# Nanobody design against a PhnB-like protein from an Erysipelotrichaceae bacterium

A loop phenylalanine, met by three nanobody side chains in the starting model, was the most distinctive residue of this site on the PhnB-like domain-containing protein of an Erysipelotrichaceae bacterium. Every structure and effect described here was computed rather than measured, with each effect resting on how favorably the modelled interface was rated.

Target sequence, possibly a single domain of the protein: MIVPFMNFHGQCEEAVLYYQKIFNFTDPFFLKFAMVPNVPFAIPEDYGNKIMFTEFTIADQKVFACDVYPGMPSNVGQSVSLNVIHSSLDDIQSWFDALSKDGIVGMPIQATTWAPQYGSCTDKYGIVWQFSWNK

Starting nanobody: QVQLQESGGGLVQAGGSLRLSCAVSGISSSDYAAYWYRQAPGKQRELVAIITMLDLTGYADSAKGRFTISRDNTKNTVYLQMDNLKPEDTAVYYCNADEGIRDYWGQGTQVTVSS

This is the structural model for those sequences.
Amino acid sequence: MIVPFMNFHGQCEEAVLYYQKIFNFTDPFFLKFAMVPNVPFAIPEDYGNKIMFTEFTIADQKVFACDVYPGMPSNVGQSVSLNVIHSSLDDIQSWFDALSKDGIVGMPIQATTWAPQYGSCTDKYGIVWQFSWNK
Amino acid sequence: QVQLQESGGGLVQAGGSLRLSCAVSGISSSDYAAYWYRQAPGKQRELVAIITMLDLTGYADSAKGRFTISRDNTKNTVYLQMDNLKPEDTAVYYCNADEGIRDYWGQGTQVTVSS
């Protein structure tokens, strides 16, 4: 099993709550650094409330997220994207519109040679999304 | 259908130990995060411990250093080992399994710590 793991640099809780409003998953539990015994590194004074781990579900797929350890590199790339394959076009359109509202539309939802309706966008956190309606 | 059944509660003297079990059926052990909550009479339910889908564990301040959450994937059972129990730990203890779309609750098991 492969699970997408979203890495943030202090905004994980904000970002996951933003996705919850869009995708309507159950209230996620935020495992904060302060809650974890015996972490193998020094935690900065104000990092105790940052997210060591959280998990949620989008379109029946588990997704993980965290705030990366201090000093970890941060590069938002485009080599990997999240492709949401789903049977409700209304859901796909709603999710696409919400994610792209403060982001960048790549391809508007439209018919293509590989999907009856397809779209792509980058959200305000730099995550690249694709949506494929599979009827 | 998903079902959760707590056991292992009871009466224990302060300084003693108990091990709670939560037997889970109807969902794979790899598909949920598990929690222990507790609720004393007249108080709000509070988190005690979590074990994530990756078996990362976290504790409330009141439980840190005394309680240990664990999971046996072959039995699909979540445990709470409670050591050095205090009268303040007296409560009904509930397990919760969260699969991300919905969560499930057990009926609870009573823990009573006498001084």

Residues are numbered sequentially along each chain, not by an antibody scheme, and all substitutions were in the binder. The phenylalanine was target F29, covered by binder Y35 (CDR1), L47 (framework) and I50 (CDR2). In CDR2, binder T52, L54 and L56 gathered around target F53, while binder Y59 lay against target M35 and P37. CDR3 reached target T26, T57 and K62. Each mutant was made from the current lead and compared with it, beginning with the starting nanobody.

Mutant 1. D103S left the prediction essentially unchanged. Neither the aspartate nor the serine at this CDR3 position kept a steady contact with the target, so the lost negative charge apparently mattered little there. The starting design remained the current lead.

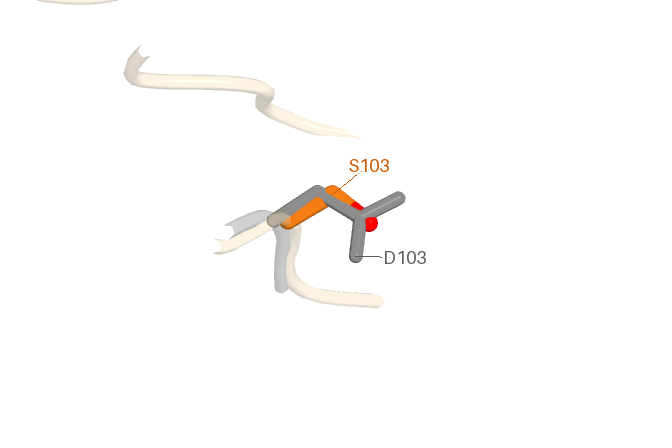
D103S is shown with no target residue near enough to draw; in the close-ups, old side chains are gray, new ones orange and target residues blue. In every panel, a dashed line is a polar contact in that particular model; some don't hold up in repeat predictions, and the text doesn't count them.

Mutant 2. L56I+Y59W+G100I came out behind in the prediction. In CDR2 of the current lead, L56 packed against target F53, and Y59 rested on target P37 while making a backbone-to-backbone hydrogen bond with target M35. In CDR3, the backbone of G100 hydrogen-bonded to target T26. The mutant could not be placed reliably, leaving its contacts unknown. Tryptophan and isoleucine may have been too bulky for positions 59 and 100, but the substitutions could not be judged separately, and none was kept.

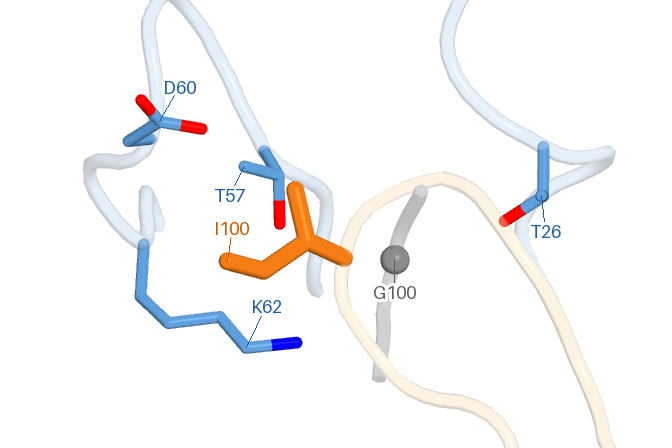
G100I is shown near target T26, T57, D60 and K62, with the mutant laid onto the earlier design's pose.

Mutant 3. Y59D gave a poorer predicted binder and was discarded. No dependable pose emerged. Aspartate could in principle make the same backbone bond to target M35, but it has no ring to lay against target P37, and it brings a charge next to two nonpolar residues. Either difference could have accounted for the loss.

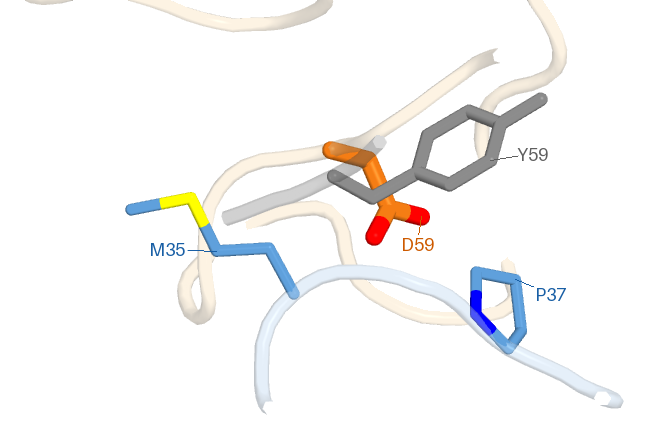
Y59D is shown beside target M35 and P37.

Mutant 4. With G100S, the modelled interaction stayed about level. The serine retained backbone hydrogen bonding to target T26, although the glycine's backbone-to-backbone bond was gone. A small side chain thus seemed tolerable at this point in CDR3 without adding anything. The current lead kept its glycine.

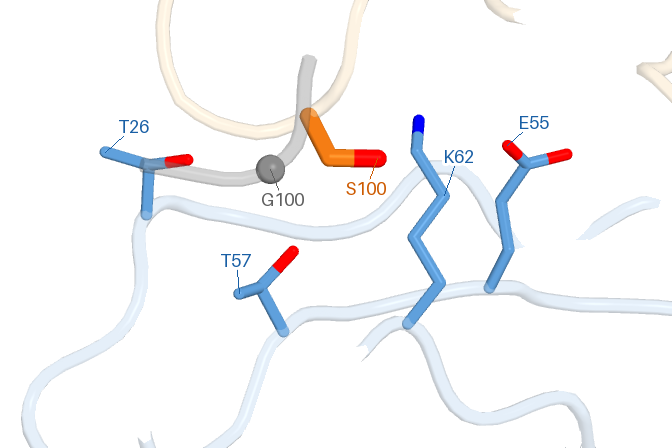
G100S is shown with target T26, E55, T57 and K62.

Mutant 5. Y59E weakened the modelled interaction and was not carried forward. Glutamate reaches further than aspartate, yet this mutant also lacked a trustworthy pose. Together, the two acidic replacements suggested that the surface at target M35 and P37 suited the uncharged tyrosine ring better than a carboxylate of either length.

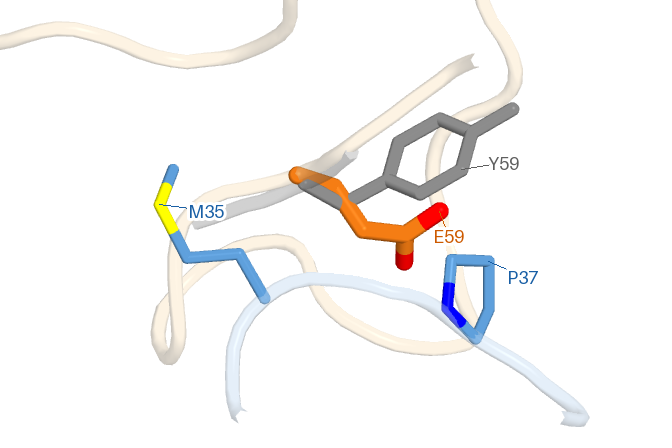
Y59E is shown beside target M35 and P37.

Mutant 6. G58L+D98T+G100F fell far behind in the prediction and was dropped. Binder G58, in CDR2, had only grazed target L31 and M35, and binder D98, in CDR3, had been equally marginal at target T26 and D27. G100 had supplied backbone bonds to target T26. The mutant's placement was too uncertain to yield contacts. Large side chains in place of two glycines could have crowded the interface or altered the loops, though no single substitution could be blamed.

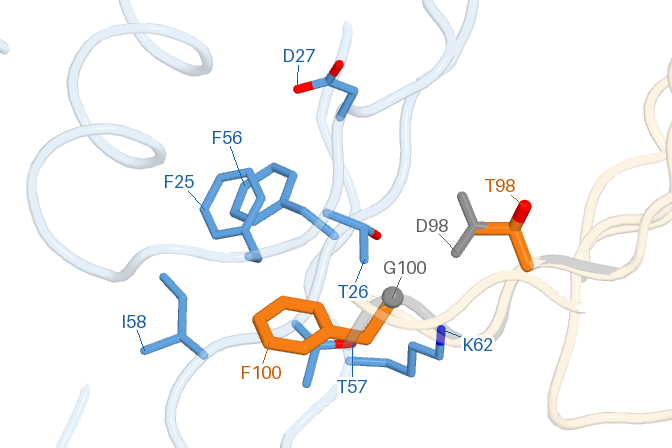
G100F and D98T are shown among target F25, T26, D27, F56, T57, I58 and K62, with the mutant laid onto the earlier design's pose.

Mutant 7. D98R came out ahead in the prediction and became the current lead. The aspartate had brushed target T26 and D27, whereas the arginine only brushed target F29, and a backbone hydrogen bond from binder M53 to target E55 disappeared. These contacts did not explain the gain. Charge offered a plausible reason, since a negative side chain near target D27 had been exchanged for a positive one.

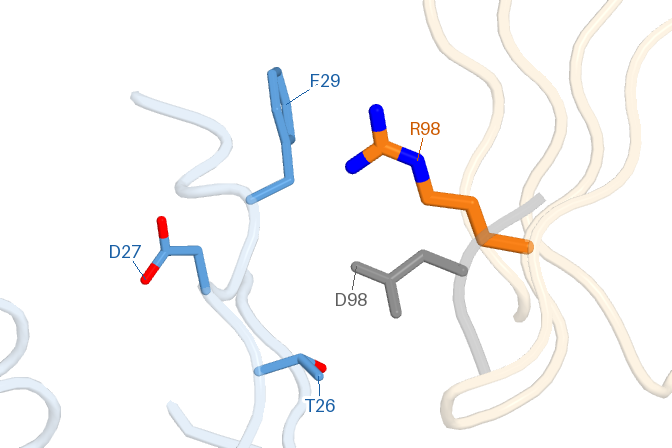
D98R is shown near target T26, D27 and F29.

Mutant 8. T57I made no real difference to the prediction. Threonine and isoleucine at this CDR2 position both skimmed target M35, V36 and P37, so the extra hydrophobic surface found no firm contact. Binder K64, in the framework, also lost its packing against target P37. The substitution was not adopted.

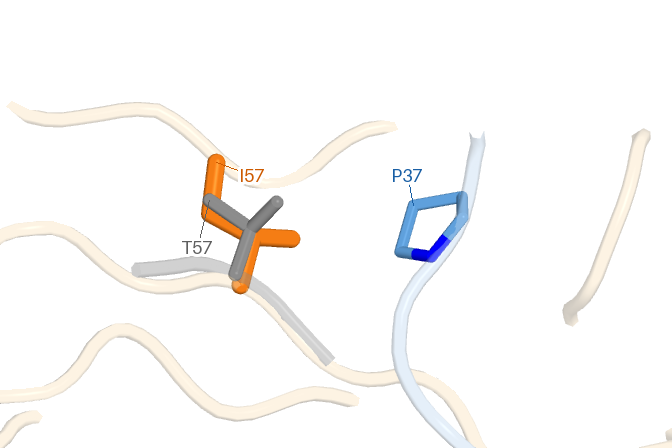
Binder T57I is shown next to target P37.

Mutant 9. I101D produced a better predicted binder. In the current lead, this CDR3 isoleucine simply packed against target T26. The aspartate preserved that packing and added hydrogen bonds to both the side chain and the backbone of T26. A carboxylate can accept bonds from a threonine hydroxyl and a backbone amide, which probably made it the better match for this polar stretch of loop. The current lead now carried D98R+I101D.

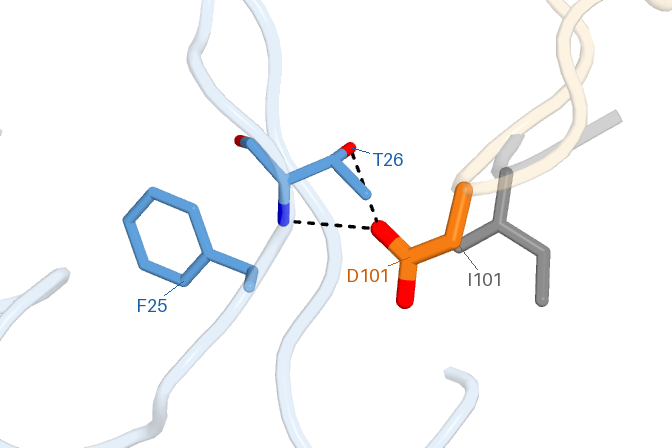
I101D is shown with target F25 and T26.

Mutant 10. A33S+M53I+L56I strengthened the modelled interaction, and all three substitutions joined the current lead. In CDR1, A33 had scarcely reached target E55, while the serine's hydroxyl could hydrogen-bond to it. In CDR2, M53 had packed against target E55 and K62; the isoleucine kept K62 and exchanged the glutamate for target F53 and F64. Binder I56 held on to target F53 and extended to target L31 and M52. The likely benefit was a better match of chemistry, with a hydroxyl at the acid and branched hydrocarbons on the nonpolar patch, but no substitution was tested alone. L56I had also been part of mutant 2, so its effect could not be read from either combination.

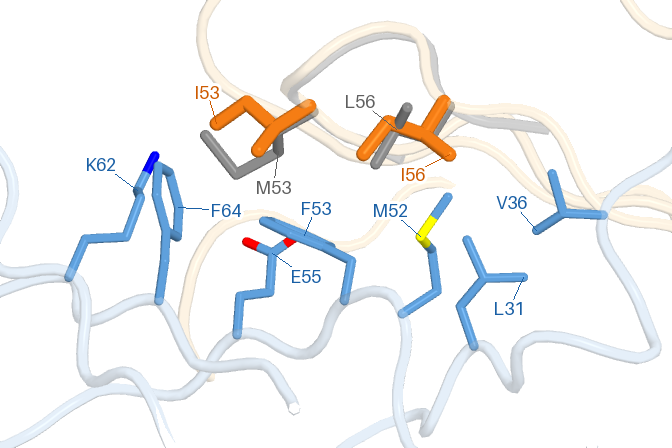
M53I and L56I are shown among target L31, V36, M52, F53, E55, K62 and F64.

Mutant 11. I53V+L54T+G58R was a much poorer predicted binder and was set aside. Binder I53 and L54 had both packed against target F53 and F64, with I53 also on target K62, while G58 lay at the fringe of target L31 and M35. No reliable pose was obtained. Valine and threonine would cover less of the aromatic rings, and arginine would put bulk and charge beside nonpolar residues. Any of these CDR2 changes might have contributed.

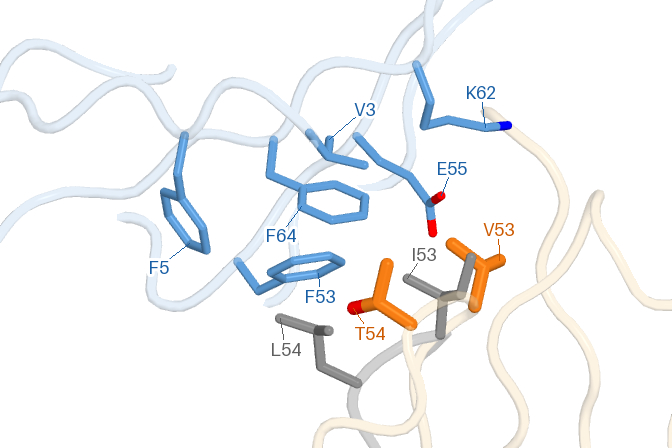
I53V and L54T are shown with target V3, F5, F53, E55, K62 and F64.

Mutant 12. T52Y made the modelled interaction much weaker. The CDR2 threonine had packed only against target F53. The tyrosine touched target L31, F53 and E55 and hydrogen-bonded to the backbone of target F29, but binder I53 lost its packing on target F53 and binder I56 lost target L31. The large ring appeared to gain its contacts by displacing well-fitted neighbors. The current lead retained T52.

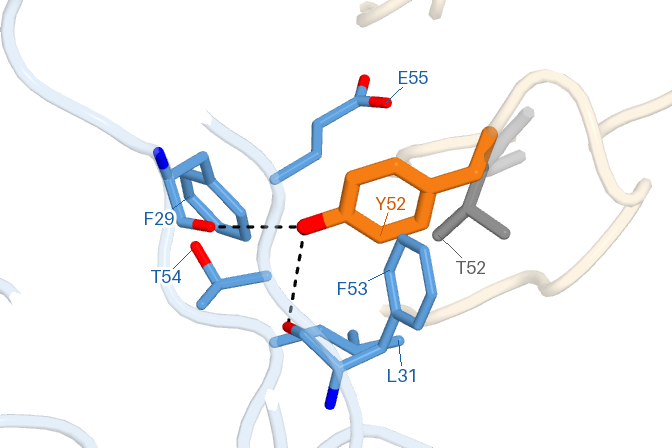
T52Y is shown among target F29, L31, F53, T54 and E55.

Mutant 13. A34G finished about even with the current lead in the prediction and was not kept. Although next to binder S33 and Y35 in CDR1, this position had no persistent target contact as either alanine or glycine, consistent with the lack of effect.

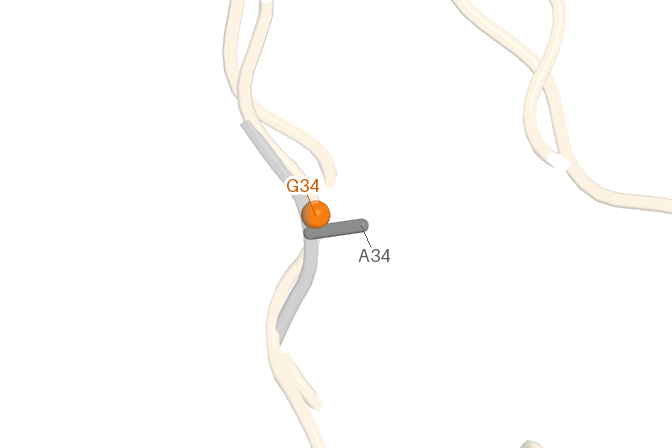
Binder A34G is shown with no target residue close enough to draw.

Mutant 14. I50V+L54T+G58S came out far behind in the prediction, leaving the current lead in place. Within CDR2, I50 had packed against target F29, L54 had covered target F53 and F64, and G58 had lightly touched target L31 and M35. The mutant had no convincing pose. Like mutant 11, it combined L54T with the loss of G58, which cast suspicion on both changes without separating them. The shorter valine may also have loosened the packing around target F29.

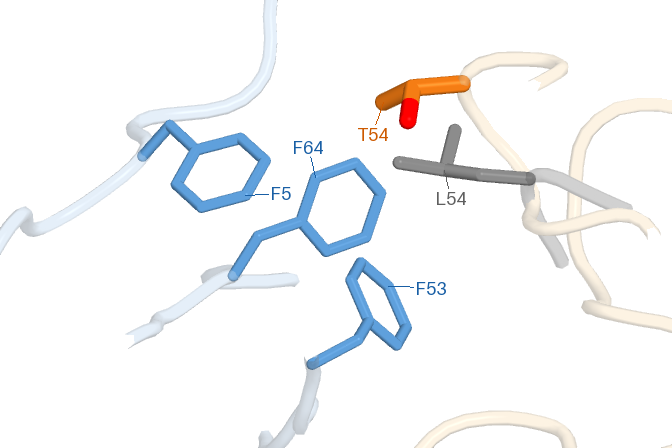
L54T is shown beside target F5, F53 and F64.

Mutant 15. R98K was about as good a predicted binder as the current lead, which kept its arginine. By this stage, R98 in CDR3 hydrogen-bonded to the backbone of target D27. Lysine made that bond too and added one to target T26, with no clear benefit. The tie fitted the idea that a long, positive side chain mattered more here than its exact contacts.

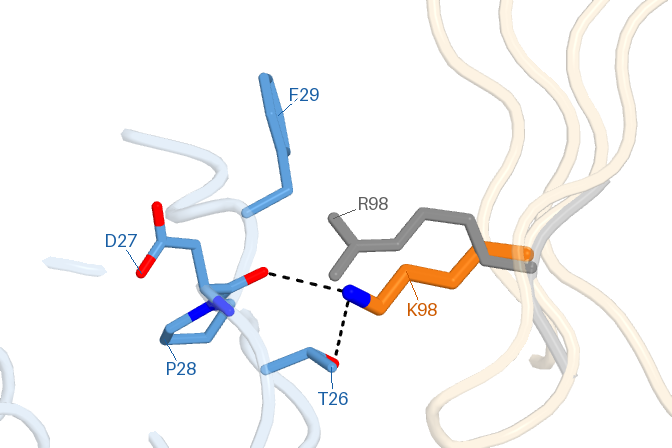
R98K is shown with target T26, D27, P28 and F29.

The best design overall was mutant 10, carrying A33S+M53I+L56I+D98R+I101D. It came out far ahead of the starting nanobody in the prediction, and its modelled interface was moderately confident.

Final nanobody: QVQLQESGGGLVQAGGSLRLSCAVSGISSSDYSAYWYRQAPGKQRELVAIITILDITGYADSAKGRFTISRDNTKNTVYLQMDNLKPEDTAVYYCNAREGDRDYWGQGTQVTVSS

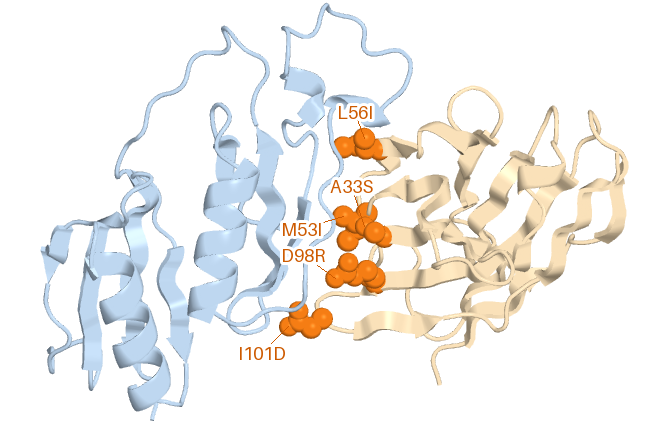
The whole final complex is shown with the target in pale blue, the binder in pale orange and the side chains that differ from the start as orange spheres.

For this target, the predictions favored a nonpolar center with polar partners along its edge. In the best model, binder Y35, L47 and I50 covered target F29, while a compact T52 and the aliphatic I53, L54 and I56 covered target F53 and nearby L31, M52 and F64. Binder Y59 and K64 held the stretch from target A34 to P37, with tyrosine preferred over an acid at 59. At the edge, the favored design offered a hydroxyl at binder 33 for target E55, arginine at 98 near target D27 (lysine did about as well), and aspartate at 101 for target T26. Glycine and serine were both tolerated at binder 100.

The clearest things to avoid, according to the predictions, were a large ring at binder 52 and an acid at binder 59 or 98. Bulk at 100, replacement of G58, and smaller or more polar residues at 50, 53 and 54 occurred only in combinations that fared poorly, so they remained suspected rather than established liabilities.